The target is Enterobactin synthase component D from Sulfitobacter: MENHVPQFFEPQGTPVPAVLVLDDLGEATPRAKTGAAKRAHIIRTAQRRLGVPEIPITSGSAGDPVWPKTHRGSLSHSGSKTVCLLAKGNEWDWGVDIEGYADTEAVQSISSEAMGTSERSILAQADDKGHFCALVFSGKESFFKAAFPRVGRVFGFEALRLLAAPSSGQMSFVTAIPLAPSLPRGTKVTVRYIQMQDAIITWTALQAVSRSSLAR

The starting binder is a nanobody, numbered sequentially along its chain: QVQLVESGGGLVQPGGSLRLSCAASGFTFSSILMTWVRQAPGKGPEWIADIRFSNAYIRDDSTKGRFTISRDNAKNTLYLQMTSLKPEDTALYYCTANPFSFYDLDLQFAYRGPGTQVTVSS

Modelled complex:
Amino acid sequence: MENHVPQFFEPQGTPVPAVLVLDDLGEATPRAKTGAAKRAHIIRTAQRRLGVPEIPITSGSAGDPVWPKTHRGSLSHSGSKTVCLLAKGNEWDWGVDIEGYADTEAVQSISSEAMGTSERSILAQADDKGHFCALVFSGKESFFKAAFPRVGRVFGFEALRLLAAPSSGQMSFVTAIPLAPSLPRGTKVTVRYIQMQDAIITWTALQAVSRSSLAR
Amino acid sequence: QVQLVESGGGLVQPGGSLRLSCAASGFTFSSILMTWVRQAPGKGPEWIADIRFSNAYIRDDSTKGRFTISRDNAKNTLYLQMTSLKPEDTALYYCTANPFSFYDLDLQFAYRGPGTQVTVSS
């Protein structure tokens, strides 16, 4: 119970100071606000580590976090693991995602549900299909989270297309449909990743759109 | 329109077994994070298990080894197999679907079904 220790990573390729906190409690003790309590704890831990104000982060009407002017971030969970990416300032919208590696059944599901023809061609040549599928699926989830503040609606995996096999801790995607005025079709998106023994973490950042410019 | 309908609950004696089903429609079933949640009277919700694709996890150590989550994509159905049931497992069990992975820590924004009652008593 008391043997877990949060892990801290300094995410590569961030345009501002950022921290990535991984917490693996091994047990999610059931309570009325267990998810909320975990969320609050990992956010405060990330705030302390980043050196920003430790303030409660509420949810907006779509359930998205409402960040202050001092910092923004993203949250994800998979199994017993929770991850929080937190970055200084308000110039960027962030997405983070954590996933386990895909077994044979998951490879088939991800290939059919989350990939187009060109991406399946890259998958066919991958040395480790489970790693490849986890990375691409997670990268698209990270993009969804970073894009949601400006898109404001659910969109599917077809919205993003992988351009080449992942390498050197990053993936290159392009938007395959128009999503928002600042995200037209053909926008290039970089997603970065860390591979661990039993999971991967992906993240991305999109330069935030000015609130006054949203009113055009 | 998203619809989730649970079934398979009922009255069972301690040590018994039940298999809960959650019939899903109105979304792409195989790509969505699905969960089982239970809520006993006067208690808060408790996340039991989750699954995305074939990656399944039982979140509560008290049910680990007794409960198994699975899905059948051909039938658009999520399952919770429960064995060695105890009186403390008595609760309303419902499934959820969350199209936004960053919302999986906040149940108020997940789609949910009406639930199926499980009562474990002598």

All structures and binding effects here are computational predictions, not experimental measurements.

The model suggests that glycine in place of the binder's Ser30, histidine in place of Phe100, serine in place of Phe102 and tryptophan in place of Tyr103 leave affinity about where it was. The binder shifts, and its CDR3 loop gives up packing against target Asp64, Phe148 and Val154, while Gly30 hydrogen-bonds to target Glu113 through its backbone. The contacts do not explain why the losses cost so little. The parent sequence, the best so far, is unchanged.

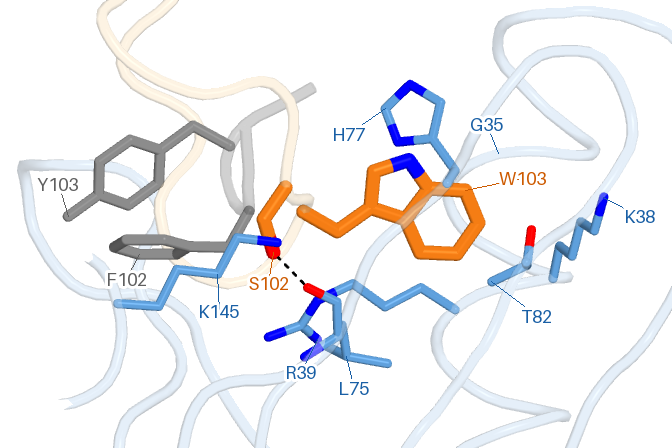
Tryptophan at 103 and serine at 102 with target Leu75, His77 and Lys145, old side chains in gray, new in orange and target residues in blue. Throughout, dashed lines are the polar contacts of just the one model drawn; the description keeps to bonds found in a majority of the models.

With valine in place of Phe53, binding is expected to stay about level. The smaller CDR2 side chain loses target Ala106 and Ser109 as the binder shifts, but keeps target Ile110 and Phe137, which may be the packing that matters. Valine is not adopted.

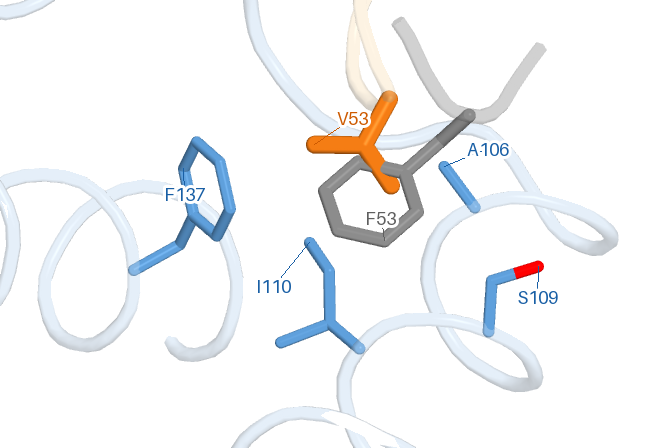
Valine at 53 with target Ala106, Ser109, Ile110 and Phe137.

Glutamine in place of Tyr103 likely makes the binder neither tighter nor looser. A hydrogen bond to the target backbone moves from Asp64 to Ala62, and contact with target Gly63 survives, apparently an even trade. The parent sequence stands.

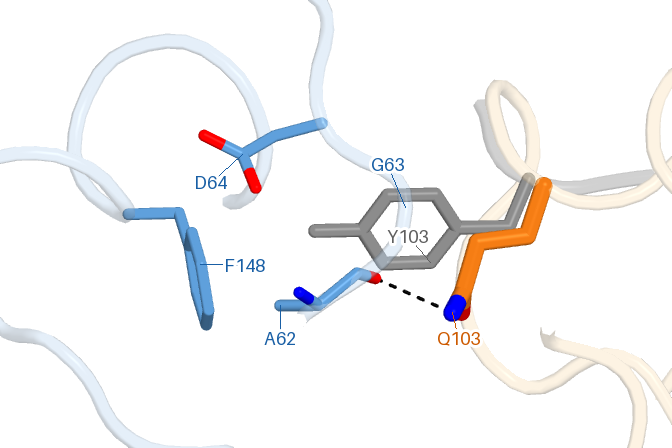
Glutamine at 103 with target Ala62, Gly63 and Asp64.

Histidine in place of both Ser30 and Leu105, leucine in place of Arg52 and valine in place of Phe53 leave predicted affinity far lower. The model cannot place this design reliably. Losing Arg52's salt bridges to target Glu99 and Glu141 is a plausible cause, though not an isolated one.

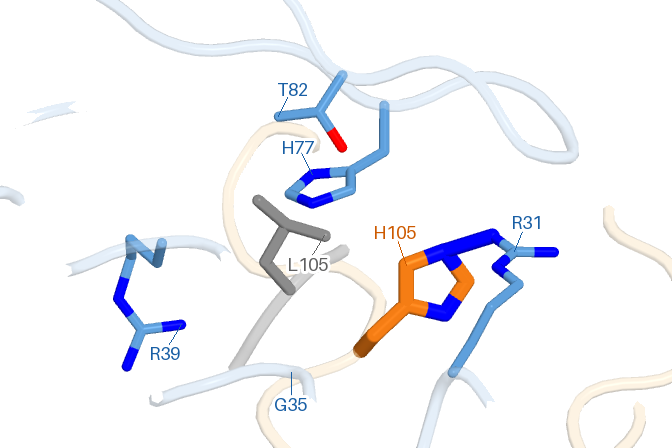
Histidine at 105 with target Arg39, His77 and Thr82.

With serine in place of both Asp50 and Asp104, leucine in place of Tyr57 and histidine in place of Tyr103, binding is expected to fall sharply. The old residues touched target Asp64, His77, Gly79 and their neighbors. No dependable binding mode emerges, so the new contacts are unknown.

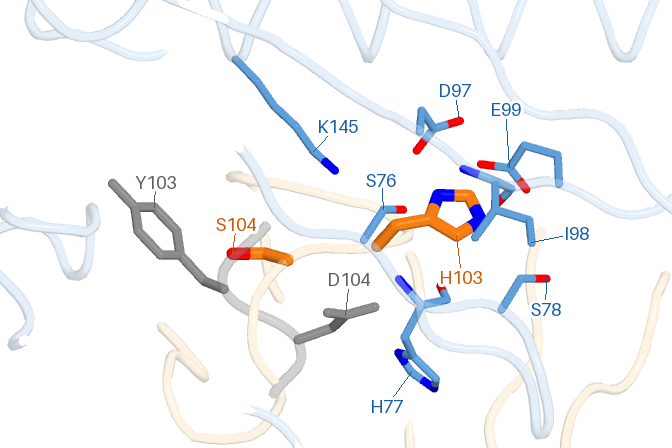
Histidine at 103 and serine at 104, laid onto the earlier pose, with target Ser76, His77 and Asp97.

Threonine in place of Ser31 likely makes a tighter binder. Serine rested against target Phe157, whereas threonine lightly touches target Glu113, Phe137 and Phe157. Its extra methyl group may suit this partly aromatic surface opposite CDR1. This design becomes the parent sequence.

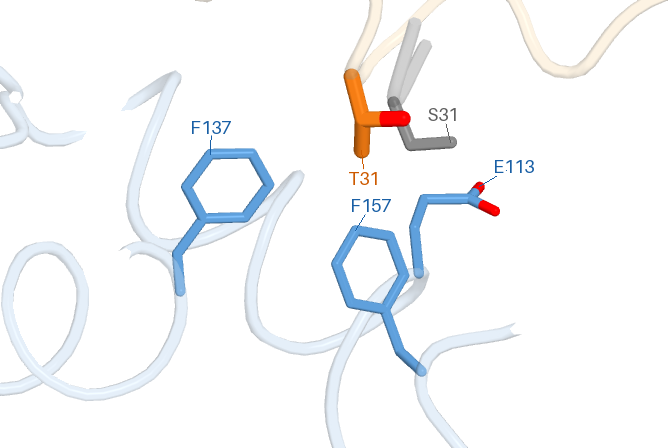
Threonine at 31 with target Glu113, Phe137 and Phe157.

The model suggests that histidine in place of Thr28, isoleucine in place of Ser54, tyrosine in place of Ser101 and threonine in place of Asp104 lower affinity. The binder shifts and Tyr101 meets target Phe144, but Ile54 loses the hydrogen bond to target Asp103, and Thr104 only grazes target His77. These losses may outweigh the gain.

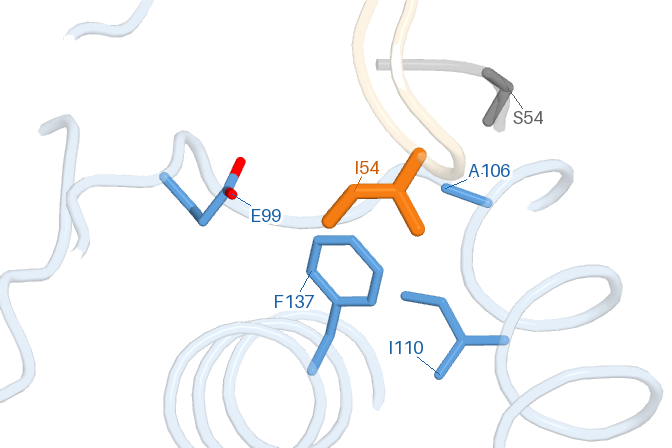
Isoleucine at 54 with target Glu99 and Ala106, the old binder laid onto the new pose.

Given aspartate in place of Ser30, proline in place of Ser54, threonine in place of Phe102 and arginine in place of Asp104, binding is expected to decrease greatly. No reliable complex is predicted. Possible causes include removing the hydrogen-bond partner of target Asp103 and the ring that lay against target Phe144 and Phe148.

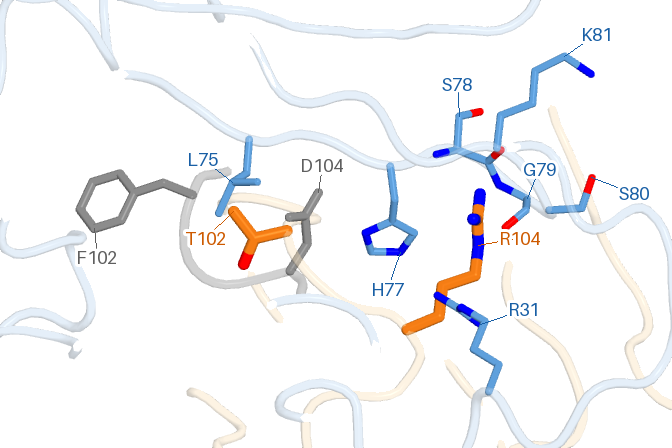
Threonine at 102 and arginine at 104, laid onto the earlier pose, with target Arg31, Leu75 and His77.

Threonine in place of Asn55 likely tightens binding. Asparagine brushed target Gly100, and threonine also brushes target Ser78 and Gly79. Nearby, binder Arg59 gains a hydrogen bond to the backbone of target Lys33, so the benefit may be indirect. Thr55 joins the parent sequence.

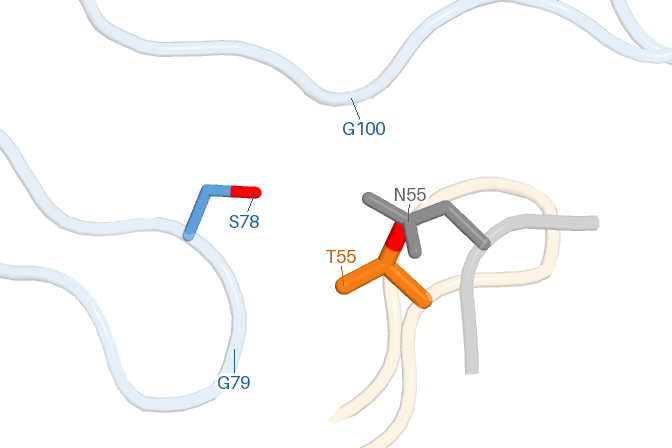
Threonine at 55 with target Ser78, Gly79 and Gly100.

Serine in place of Thr31, histidine in place of Asp50, glutamine in place of Arg59 and glutamate in place of Phe102 leave modelled affinity much lower. The binder's placement becomes uncertain. The design replaces the hydrogen-bond partners of target His77 and Lys33 and puts a charge where a ring met target Phe144, any of which could hurt.

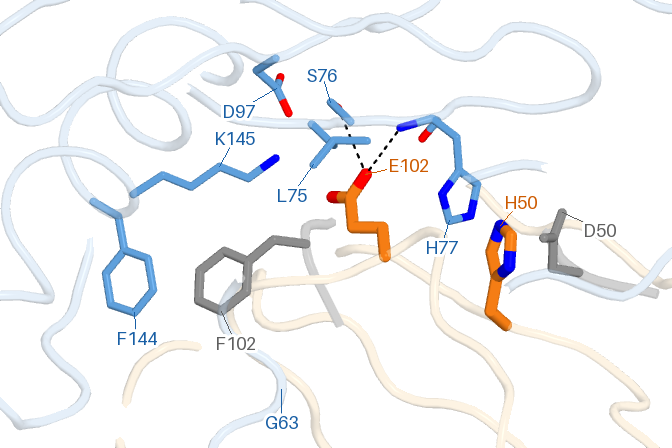
Glutamate at 102 and histidine at 50 with target His77, Phe144 and Lys145.

With tyrosine in place of Phe102, binding is expected to decrease. The ring keeps target Phe144 and Lys145 and gains Phe148 but leaves Gly63 and Asp64, while binder Phe109 loses target Ser59. Accommodating the added hydroxyl may unsettle CDR3.

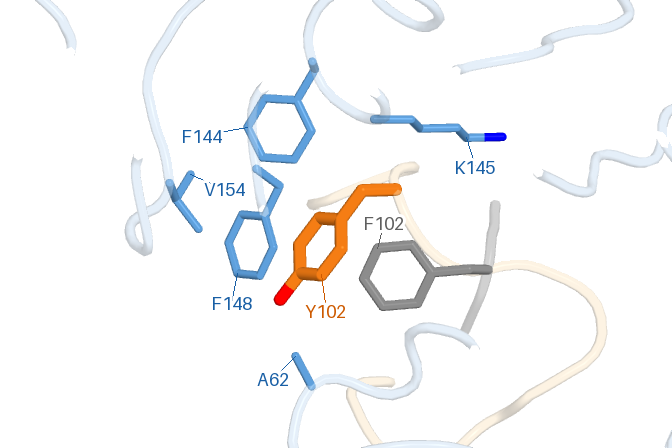
Tyrosine at 102 with target Phe144, Lys145 and Phe148, the old binder laid onto the new pose.

Glutamate in place of Ser101 likely makes a looser binder. It gains hydrogen bonds to target Ser76 and His77 and a salt bridge to target Lys145, but brings negative charge close to target Asp97, serine's former hydrogen-bond partner. Binder Arg59 and Phe109 also lose contacts. Repulsion and losses elsewhere probably outweigh the attractive new bonds.

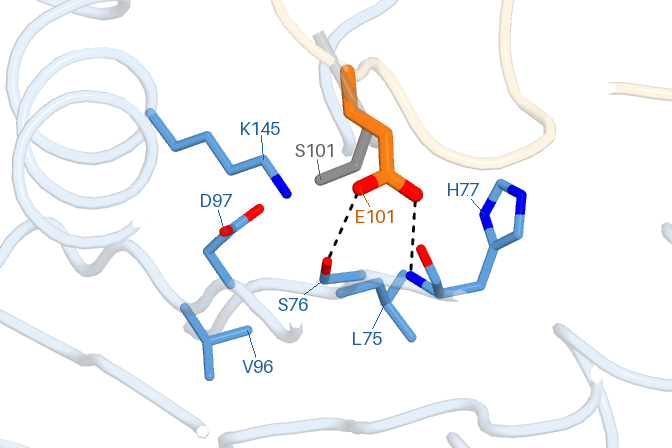
Glutamate at 101 with target Ser76, His77, Asp97 and Lys145.

The model suggests that threonine in place of Asp50, phenylalanine in place of Tyr57, aspartate in place of Ser101 and tyrosine in place of Asp106 leave affinity far lower. The old residues hydrogen-bonded to target His77, Asp97 and Ser59. An acid at binder position 101 may again be unwelcome, but the predicted complex is too uncertain to tell.

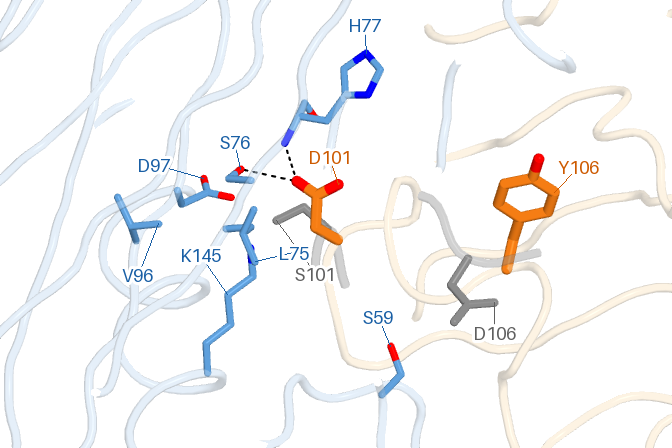
Aspartate at 101 and tyrosine at 106 with target Ser59, Asp97 and Lys145.

With leucine in place of Phe53, histidine in place of Phe100, arginine in place of Ser101 and phenylalanine in place of Tyr103, binding is expected to increase. Leu53 preserves the old packing, His100 hydrogen-bonds to the backbone of target Ala62, and Arg101 forms a salt bridge with target Glu141. Where Tyr103 no longer had a stable contact, Phe103 nestles against target Arg39, Leu75, Ser76 and Thr82. Charge pairing and ring burial may both contribute, and all four substitutions carry forward.

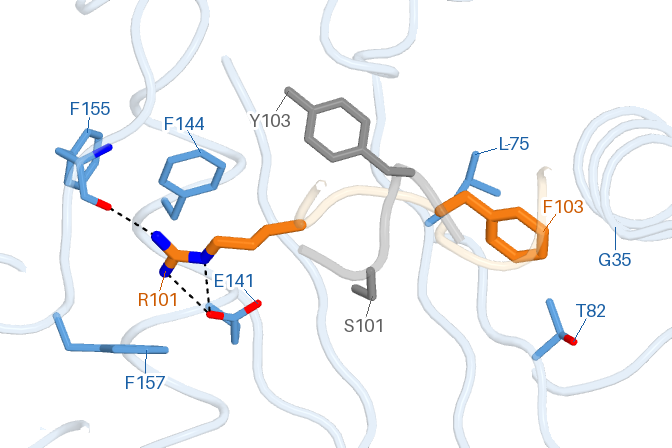
Phenylalanine at 103 and arginine at 101 with target Leu75, Thr82, Glu141 and Phe144.

Tryptophan in place of Leu53, tyrosine in place of His100, glutamine in place of Phe102 and histidine in place of Phe103 likely make a much looser binder. Trp53 touches more of the target in a shifted pose, but Tyr100 loses the bond to target Ala62, Gln102 leaves target Phe144, and His103 has no lasting partner. Extra CDR2 packing apparently cannot offset the CDR3 losses.

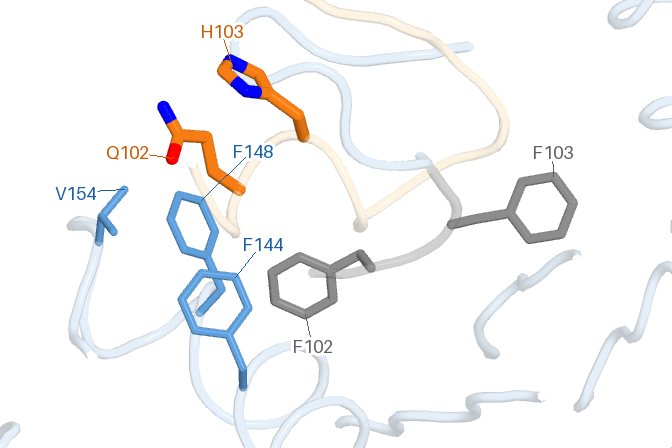
Glutamine at 102 and histidine at 103 with target Phe144, Phe148 and Val154, the old binder laid onto the new pose.

Serine in place of Thr28, glycine in place of Ser30, aspartate in place of Tyr57 and lysine in place of Pro99 leave predicted affinity higher than before. Position 57 trades packing against target Gly79 and Ser80 for a salt bridge with target Arg31, and Lys99 reaches target Val154 and Gly156, which proline did not. As the binder resettles, its Gly30 and Thr31 backbones hydrogen-bond to target Glu113. No single substitution can be credited, and all enter the parent sequence.

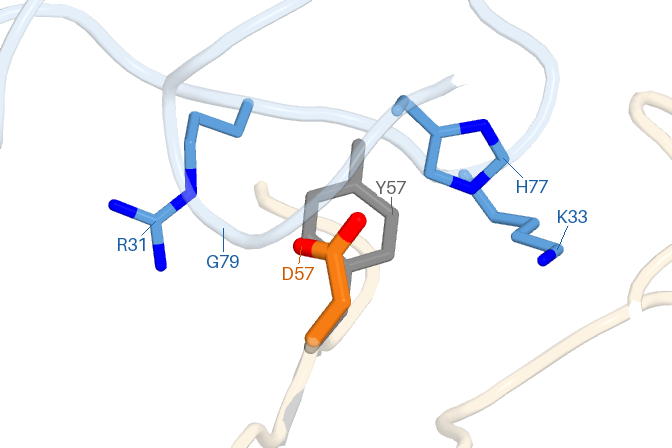
Aspartate at 57 with target Arg31, Lys33 and Gly79, the old binder laid onto the new pose.

With isoleucine in place of Thr31, asparagine in place of Ile58 and proline in place of both Phe102 and Gln108, binding is expected to drop steeply. Ile31 keeps its packing but loses hydrogen bonding to target Glu113, and Pro102 gives up target Phe144 and Phe148. The binder moves and its Lys99 loses its packing, perhaps because the prolines reshape CDR3.

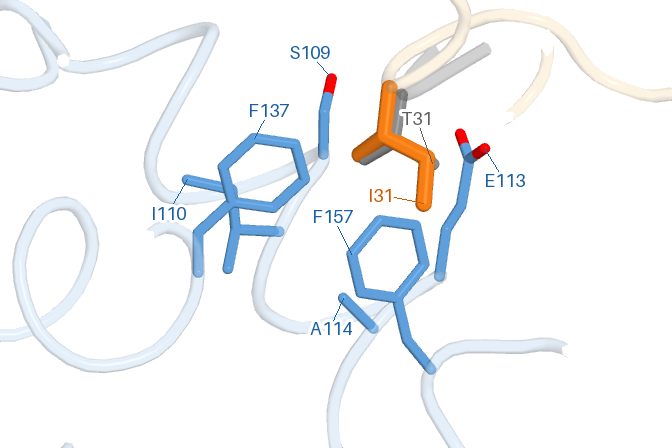
Isoleucine at 31 with target Ile110, Glu113 and Phe137.

The best design is the one that introduces Ser28, Gly30, Asp57 and Lys99 on top of Thr31, Leu53, Thr55, His100, Arg101 and Phe103. It has a confidently modelled interface and is predicted to bind far better than the start: QVQLVESGGGLVQPGGSLRLSCAASGFSFGTILMTWVRQAPGKGPEWIADIRLSTADIRDDSTKGRFTISRDNAKNTLYLQMTSLKPEDTALYYCTANKHRFFDLDLQFAYRGPGTQVTVSS

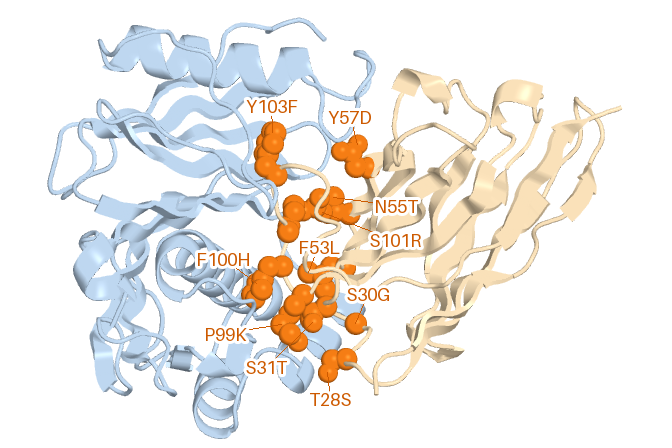
The final complex, with the target pale blue, the binder pale orange and side chains that differ from the start as orange spheres.

In CDR1, the predictions favor threonine at 31, lying against target Ile110 and Phe137 and hydrogen-bonding to target Glu113. In CDR2, they favor Arg52 paired with target Glu99 and Glu141, a hydrophobic residue at 53, Ser54 bonded to target Asp103, threonine at 55, and an acid at 57 facing target Arg31.

In CDR3, they favor Phe102 against target Phe144 and Phe148, Phe103 against target Leu75 and Thr82, and Asp104 paired with target Arg39. Histidine and arginine suit positions 100 and 101, although their partners vary with the pose: in the final complex, His100 bonds to target Glu141 and Arg101 to target His77. Only the gains from Thr31 and Thr55 are isolated, and the other gains come in combination.

The predictions argue against an acid at binder position 101, near target Asp97, and against tyrosine at 102. Most designs that remove the ring at 102 also fare badly, although an early one carrying serine there holds level.